The target was a DUF3168 domain-containing protein from Psychrobacter.

Target sequence: MKAGDRLYPLLGPLVDGRIYPMIATESADQTRPYIIWQIISSIPEVTDDGVTGHEWVRVQIDIYHDDYDECTDLAHKVIGSISDNIHPSEYENSQQSYETESKLFRQSLDVEFWQTTPFT

Starting antibody Fv, with heavy (HC) and light (LC) chains each numbered sequentially: VH: EVQLQQSGAELVRPGALVKLSCKASGFTITNHSIHWVKQRPEQGLELIGWIDARNDDTIYDPKFQDKASITADTSSNTAYLQLSSLTSEDTAVYYCARKSIGYLKYWGQGTTLTVSS VL: DIKMTQSPSSMSASLGESVTITCKASRDIFKHLSWYQQKPWKSPKTLIYYADYLADGVPSRFSGSGSGQDYSLTISSLESDDTATYYCLQTVDSPGTFGSGTKLELK

Computed backbone of the complex, before any changes:
């Protein structure tokens, strides 16, 4: 399964389906809260027979909300949902910021897990 | 149990104004957006717009921006669709729906509006 | 503004056959597409969301697929209860856009 297909069923319920890849940000429904994700690195699995189509990906997940405490609470739910349902997965770090132009609180999470593409 | 109960059929004259209601039960309308959908006789579905009753944010399809007004009353747990300057083109069934997980999961039974001289 | 081109507009098929209905978006909708079934005089019912997830209580003979701009609904082993009109909906660009619908009739 691709990363988005793994993330949507777990995180979609938390944001009324407002979870999008970063490339879709300008066209996406930005009703708060919403989640933007992107793959920031990938390591393909390689065997003696070549690439398998499995990749260990590092995904940045950005949670946007207009309320600080709700953004923080949502971030904890996101971390929990991924750790409980994606195996193996690693949670690397979290950063908080404020988007002054849009007046949004942002929680950025880095997570790692396997994805599989249908065309290897 | 989630339900959306819509007001009864309306027969109105051209140029009039009508307000249709959609009462929610089994959830609080401040927690979910309420969408309104139009279906003309023997025609397809058209999204009119939706409301986030938490902050009264509304979004309209441009075709309906001067025709429709969507409001909500959180004390009665009810969303409303107001249509103005009615013409025969407004003769349709109107549905309300609650969005869940990015799709319109729960639908009202529909309200038939007939605009006739 | 995203346009949805749904085809065919109508079709006939026999019990037990498989049919496929398509929707094409005017730009990438990132799998934010759902499929609805509507029977005469009734509210629409959700079949599929996020392009390929089956909604609760929907028979597994319904399936969705697609990505980017191109999406399809497949109904395998048609039953008489499947006579209906089917719609796709994109929900990337608010408030969303329905396809024009596909009427399915059994021979």
């Amino acid at each position: 399964m691709k990363a988005g297909d793994r993330l949507y069923p777990l995180l979609g319920p938390l944001v009324d389906g407002r979870i999008y890849p970063m490339i879709a940000t300008e066209s996406a429904d930005q009703t708060r809260p919403y989640i933007i994700w992107q793959i920031i690195s990938s390591i393909p699995e390689v065997t003696d027979d070549g690439v398998t189509g499995h990749e260990w990906v590092r995904v940045q997940i950005d949670i946007y909300h207009d309320d600080y405490d709700e953004c923080t609470d949502l971030a904890h739910k996101v971390i929990g949902s991924i750790s409980d349902n994606i195996h193996p997965s690693e949670y690397e770090n979290s950063q908080q910021s404020y988007e002054t132009e849009s007046k949004l609180f942002r929680q950025s999470l880095d997570v790692e897990f396997w994805q599989t593409t249908p065309f290897t | 149990e989630v339900q959306l109960q819509q007001s009864g059929a309306e027969l109105v004259r051209p140029g009039a104004l009508v307000k249709l209601s959609c009462k929610a039960s089994g959830f609080t309308i401040t927690n979910h957006s309420i969408h309104w959908v139009k279906q003309r006789p023997e025609q397809g579905l058209e999204l009119i717009g939706w409301i986030d009753a938490r902050n009264d944010d509304t979004i309209y399809d441009p075709k309906f921006q001067d025709k429709a007004s969507i409001t909500a009353d959180t004390s009665s747990n009810t969303a409303y669709l107001q249509l103005s300057s009615l013409t025969s083109e407004d003769t349709a069934v109107y549905y309300c729906a609650r969005k869940s997980i990015g799709y319109l999961k729960y639908w009202g039974q529909g309200t038939t509006l007939t605009v006739s001289s | 503004d995203i346009k949805m081109t749904q085809s065919p507009s109508s079709m006939s098929a026999s019990l037990g056959e498989s049919v496929t209905i398509t929707c094409k978006a005017s730009r990438d909708i990132f799998k934010h597409l759902s499929w609805y079934q509507q029977k005469p005089w009734k509210s629409p019912k959700t079949l599929i969301y996020y392009a390929d997830y089956l909604a609760d209580g929907v028979p597994s003979r319904f399936s969705g697929s697609g990505s980017g701009q191109d999406y399809s609904l497949t109904i395998s082993s048609l039953e008489s209860d499947d006579t209906a009109t089917y719609y796709c909906l994109q929900t990337v660009d608010s408030p969303g856009t329905f396809g024009s619908g596909t009427k399915l009739e059994l021979k």

All structures and binding outcomes here were predicted by computer rather than measured.

The first candidate swapped R to D at HC position 54, I to H at HC 101, F to W at LC 30 and S to W at LC 94. R54 had hydrogen-bonded to the backbone of target R32, I101 had engaged target Y8 and D16, F30 had rested on target P21, I23 and A24, and S94 had grazed target D29. This binder was predicted to bind far more loosely than the starting design. It had no reliable placement, so the charge reversal and the bulkier rings could not be judged separately.

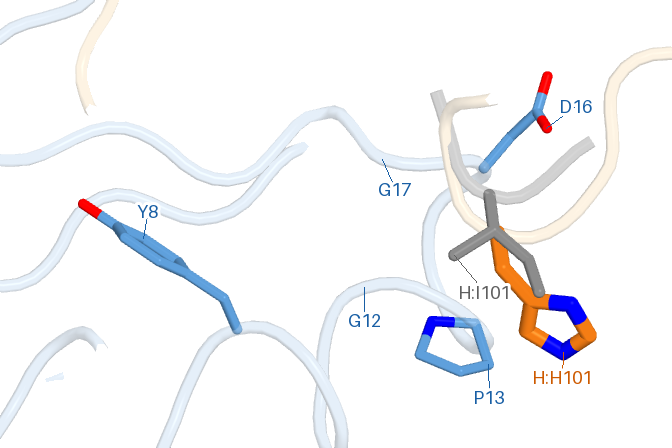
I to H at HC 101 near target Y8, P13 and D16, with the old side chain gray, the new one orange and target residues blue. Dashes in these pictures mark polar contacts in a single prediction; the discussion ignores those that don't recur across predictions.

The next candidate swapped K to R at LC 31 and Y to I at LC 50. K31 had formed a salt bridge with target D5, and Y50 had lain against Y8 on the same target helix. Put simply, the pair made the binder stick much less tightly in the prediction. No clear binding mode emerged. Arginine kept the positive charge, so its different shape or the missing tyrosine ring may have mattered.

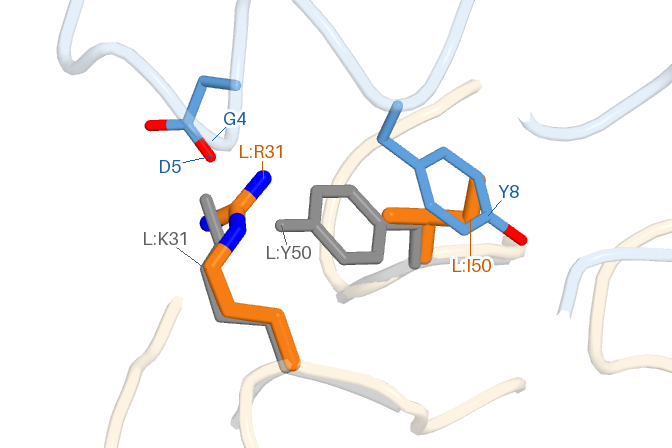
Y to I at LC 50 and K to R at LC 31, overlaid on the earlier pose near target G4, D5 and Y8.

Another candidate combined I to G at HC 101 with K to N at LC 31, H to K at LC 32 and V to F at LC 92. I101 and K31 had held target Y8, D16 and D5. H32 had contacted target Y20 and the I19 backbone, while V92 had touched target S27 and bonded backbone to backbone with D29. The variant was expected to lose much of its affinity. Its position was uncertain, perhaps because several anchors went at once.

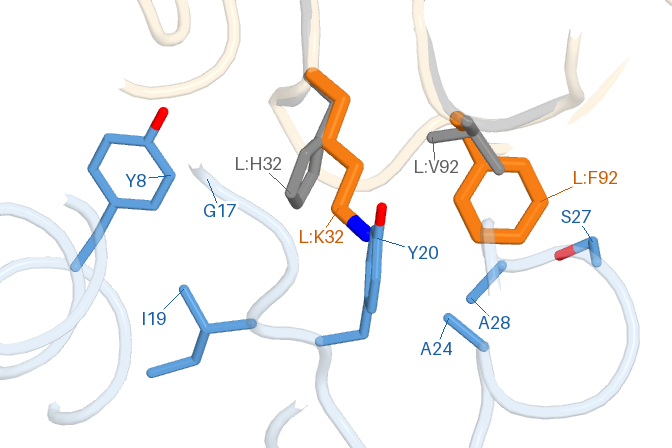
H to K at LC 32 and V to F at LC 92, overlaid on the earlier pose near target I19, Y20, A24 and S27.

Next came N to R at HC 55, which had made no lasting contact, and V to F at LC 92, beside target S27 and D29. Predicted binding was far tighter, and this candidate became the incumbent. R55 formed a salt bridge with target D66, leaned on target R32 and hydrogen-bonded to its backbone. F92 kept the backbone bond to target D29 while spreading over Y20, A24, S27 and A28. A long cation reaching an acid and a ring covering a largely nonpolar patch were both plausible gains, though neither was tested alone.

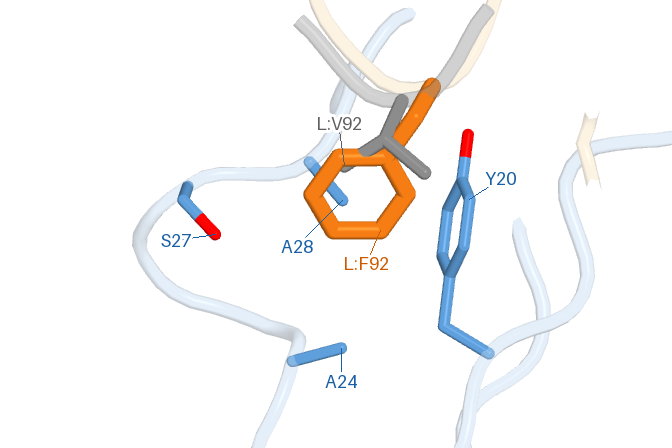
V to F at LC 92 beside target Y20, A24, S27 and A28.

With both swaps carried forward, a candidate tried R to Y at HC 54 and I to G at HC 101. In the incumbent, R54 had paired with target E70, and I101 had touched target P13 and bonded through its backbone to D16. The modelled binder stuck far less tightly and found no dependable pose. Tyrosine could not supply the salt bridge, and glycine may have loosened CDR-H3.

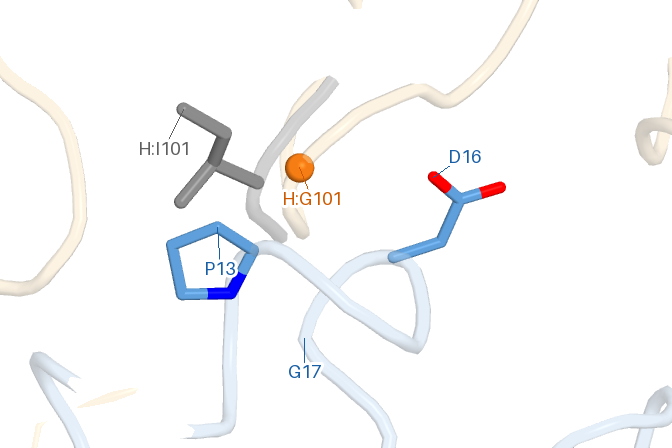
I to G at HC 101 near target P13, D16 and G17.

The following candidate swapped R to K at HC 54, K to G at LC 31, T to S at LC 91 and F to L at LC 92. R54 and K31 had paired with target E70 and D5, T91 had lacked a steady partner, and F92 had covered the patch around target Y20. This variant was predicted to lose affinity. The binder shifted pose: K54 and G31 held nothing steadily, S91 brushed target T25, and L92 moved to target I23 and the E26 backbone. Lysine's charge alone did not preserve arginine's contact in this setting.

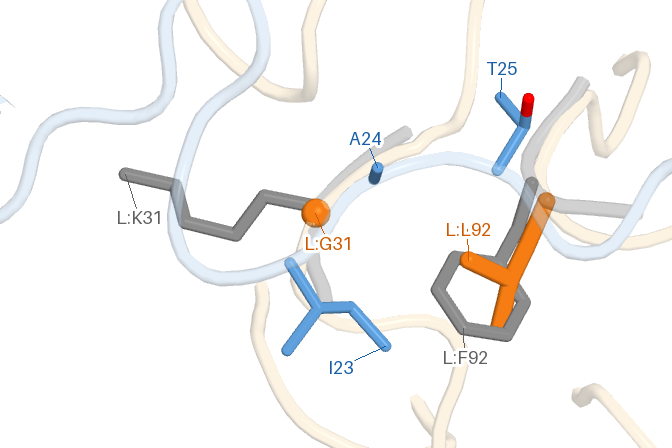
F to L at LC 92 and K to G at LC 31, with the old binder overlaid on the new pose near target I23, A24 and T25.

Then came S to P at HC 33, D to E at HC 52, A to S at LC 51 and S to K at LC 94. S33 and D52 had only skimmed target D16 and T31, respectively, A51 had made no stable contact, and S94 had hydrogen-bonded to target D29. The candidate was computed to bind more tightly and replaced the incumbent.

P33 and E52 both settled against target T31, and E52 bonded to the target R32 backbone. K94 lay on target A28 and hydrogen-bonded along the backbone from E26 to A28, while S51 remained uninvolved. HC R55 lost its bonds to target R32 and D66, but HC R54 picked up D66. The longer side chains probably helped by reaching exposed backbone, though the credit belonged to the set.

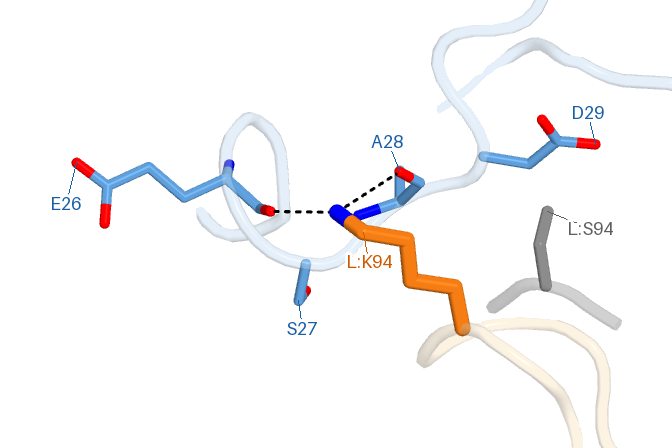
S to K at LC 94 beside target E26, S27, A28 and D29.

Building on those swaps, a candidate tried P to V at HC 33, R to K at HC 55, F to Y at LC 92 and D to E at LC 93. P33 had touched target T31, R55 had lain on target R32 despite their like charges, F92 had covered target Y20, P21 and A24, and D93 had grazed target S27. Put simply, the binder was predicted to stick much less tightly. K55 paired with target D66, E93 bonded to target S27, and Y92 touched target Y20, A28 and D29. However, V33 left target T31, and HC E52 and R54 lost their bonds to target R32 and D66. The new contacts apparently did not repay those losses.

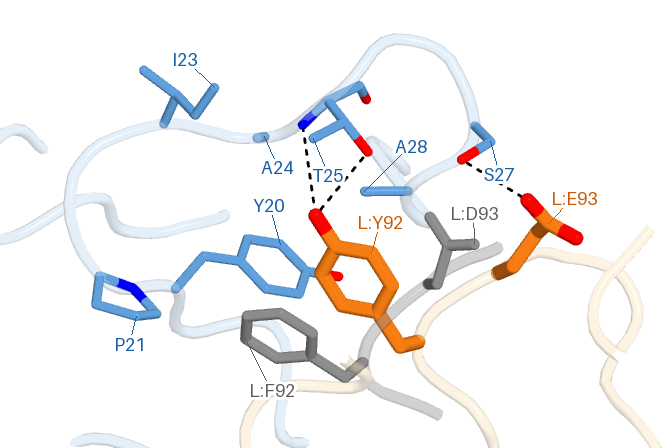
F to Y at LC 92 and D to E at LC 93 near target Y20, A24, S27 and A28.

Another candidate swapped E to L at HC 52, R to I at HC 55, Y to R at LC 50 and F to I at LC 92. E52 and R55 had met the target loop at T31 and R32, Y50 had engaged target D5 and Y8, and F92 had covered target Y20, P21 and A24. A large drop in affinity was expected. No pose was trustworthy, plausibly because polar contacts and aromatic surface were removed together.

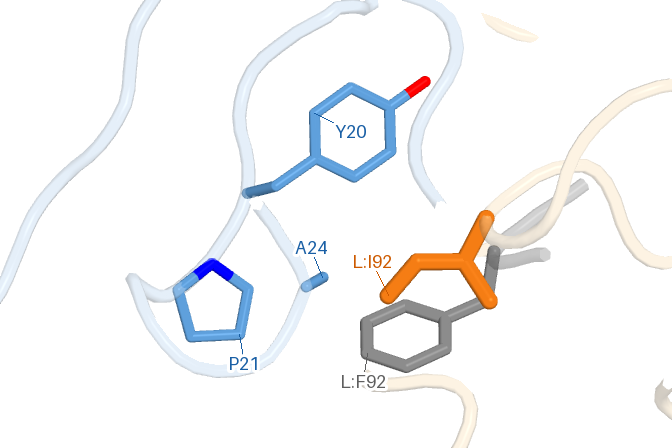
F to I at LC 92, overlaid on the earlier pose near target Y20, P21 and A24.

Within CDR-L3, the next swaps were D to F at LC 93, on the fringe of target S27, and K to R at LC 94, which had gripped the target backbone from E26 to A28. Predicted binding was looser than the incumbent's. F93 rested on target S27, and R94 turned to a salt bridge with target D29 and a hydrogen bond with T31. HC R55 regained its earlier bonds, but HC P33 and E52 lost their hold on the target's T31 loop. Arginine may have competed with them for that spot.

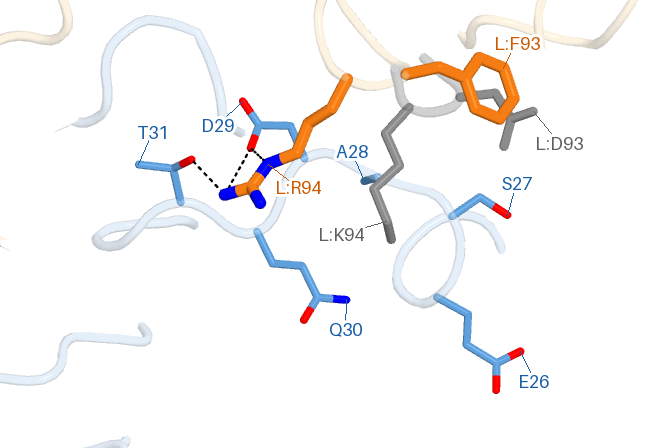
K to R at LC 94 and D to F at LC 93 near target S27, D29 and T31.

A further candidate paired E to F at HC 52, which had contacted target T31 and R32, with D to E at LC 93, at the edge of target S27. The modelled binder stuck far less tightly. E93 still hardly touched, while F52 kept target T31 but could not hydrogen-bond to R32. That lost bond was a likely contributor, although LC Y50 and K94 also lost bonds to target D5 and A28.

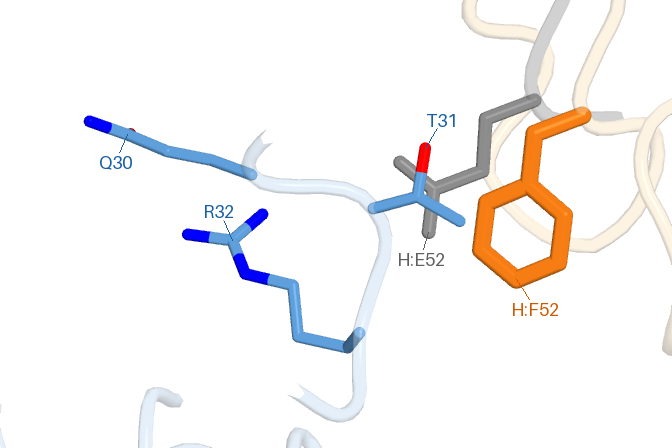
E to F at HC 52 beside target Q30, T31 and R32.

Two starting residues then returned, through E to D at HC 52 and K to S at LC 94. The outgoing pair had bonded to the target backbone at R32 and from E26 to A28. The variant was predicted to lose a great deal of affinity. D52 and S94 merely brushed target T31 and D29, and LC Y50 lost its bond to target D5. Since aspartate kept the charge, this suggested that reach mattered at one or both positions.

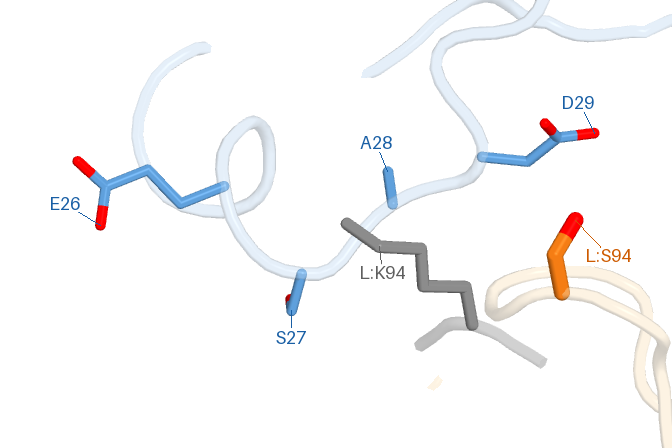
K to S at LC 94 beside target E26, S27, A28 and D29.

The next candidate swapped S to Q at HC 100, Y to T at LC 50, Y to G at LC 53 and T to E at LC 91. Y50 had held target D5 and Y8, while S100, Y53 and T91 had lightly touched target D16, P9 and Y20, respectively. Computed binding was much looser, with no credible placement. Stripping rings from the face against the target helix, or adding an acid near target Y20, could have been responsible.

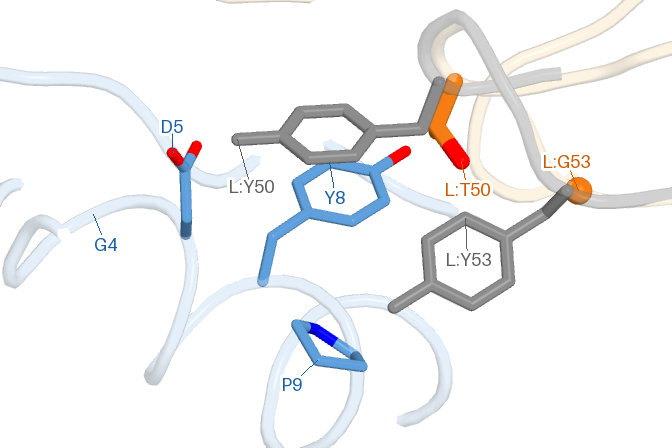
Y to T at LC 50 and Y to G at LC 53, overlaid on the earlier pose near target D5, Y8 and P9.

Another pair was E to N at HC 52 and K to D at LC 94, replacing the partners of the target backbone at R32 and from E26 to A28. Put simply, predicted sticking was far weaker. The complex did not settle. Both replacements were shorter, and D94 may have been repelled by target E26 and D29.

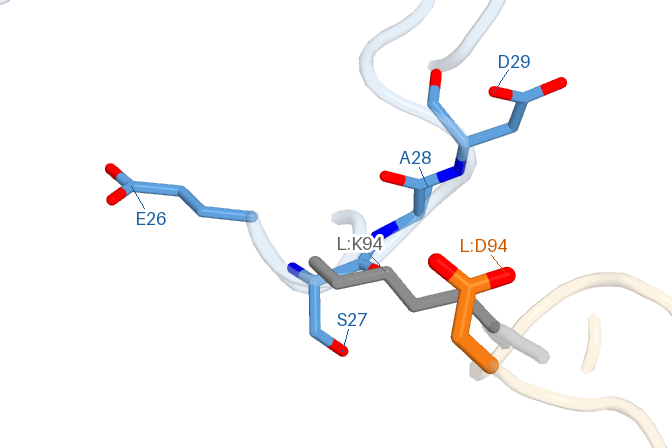
K to D at LC 94 near target E26, S27, A28 and D29.

Then came W to H at HC 50, which had pressed on target D29, and K to N at LC 31, which had paired with target D5. This variant was expected to lose much affinity. Its pose was unresolved, but a smaller ring and a missing positive charge could each have weakened an anchor.

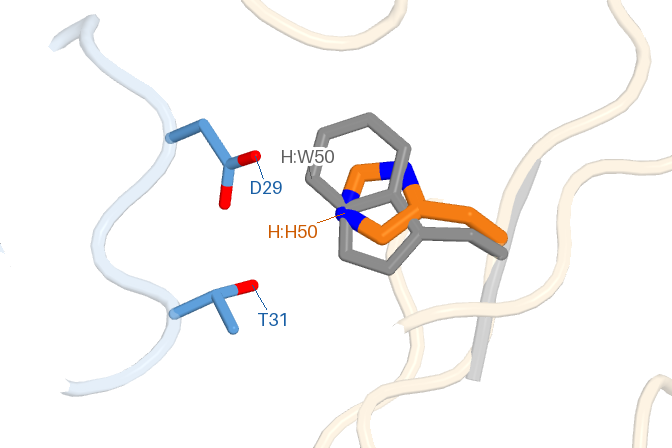
W to H at HC 50, overlaid on the earlier pose near target D29 and T31.

One candidate combined E to L at HC 52, beside target T31 and R32, with G to S at HC 102, whose backbone had bonded to that of target D16. It was predicted to bind far more loosely and could not be placed reliably. Leucine had no polar tip for target R32, and serine may have crowded the close approach to D16.

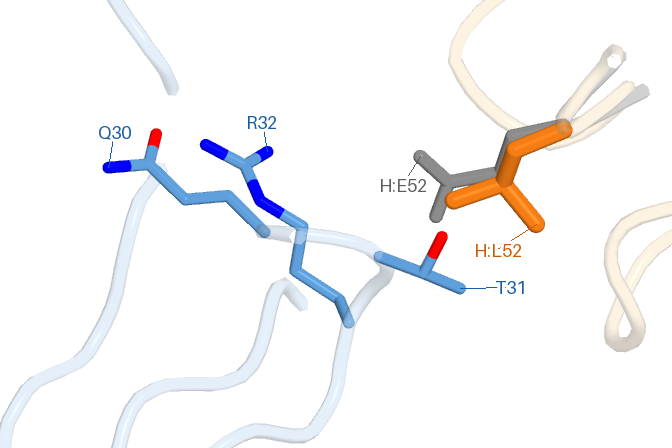
E to L at HC 52, overlaid on the earlier pose near target Q30, T31 and R32.

Another combined E to N at HC 52, again at target T31 and R32, with F to I at LC 92, over target Y20, P21 and A24. The modelled binder stuck much less tightly and had no convincing pose. Asparagine may have been too short, and branched isoleucine a poor substitute for a flat ring.

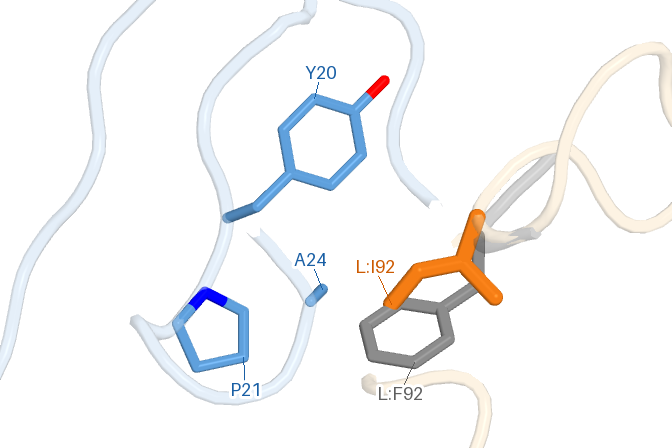
F to I at LC 92, overlaid on the earlier pose near target Y20, P21 and A24.

The incumbent thus finished as the best design, with a confidently modelled interface and far tighter predicted binding than the start. It carried P33, E52 and R55 on the HC, and S51, F92 and K94 on the LC.

Final sequence: VH: EVQLQQSGAELVRPGALVKLSCKASGFTITNHPIHWVKQRPEQGLELIGWIEARRDDTIYDPKFQDKASITADTSSNTAYLQLSSLTSEDTAVYYCARKSIGYLKYWGQGTTLTVSS VL: DIKMTQSPSSMSASLGESVTITCKASRDIFKHLSWYQQKPWKSPKTLIYYSDYLADGVPSRFSGSGSGQDYSLTISSLESDDTATYYCLQTFDKPGTFGSGTKLELK

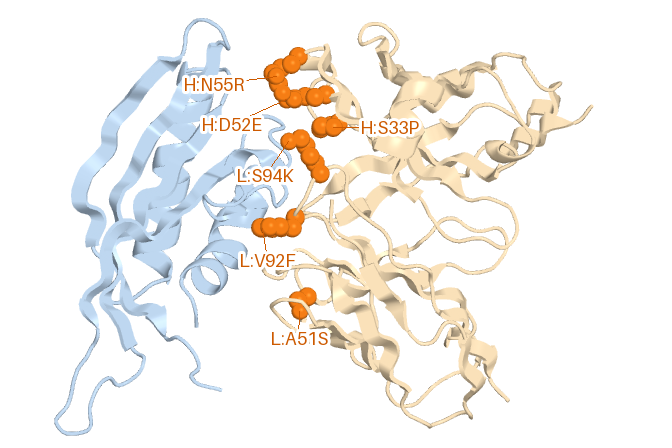
The whole final complex, with the target pale blue, the binder pale orange and side chains that differ from the start as orange spheres.

Because swaps always came in groups, the preferences at single positions remained inferences. The predictions favored a phenylalanine at LC 92 over target Y20, P21 and A24, a lysine at LC 94 along the target backbone from E26 to A28, and a glutamate at HC 52 long enough to reach the target R32 backbone. HC P33 and R55 rested on the same target loop.

They also favored keeping positive side chains opposite the target's acids: LC K31 at D5, HC K99 at D29, and HC R54 at D66 and E70. Rings at LC 30, 32 and 50 covered the target around P21, Y20 and Y8, HC W50 lay on target D29, and HC G102 allowed a backbone bond to target D16. The changes to avoid, by these predictions, were shrinking those rings, removing the paired charges, and making HC 52 shorter or nonpolar. Even swaps that kept the charge, such as K to R at LC 94 or E to D at HC 52, appeared only in candidates predicted to bind more weakly.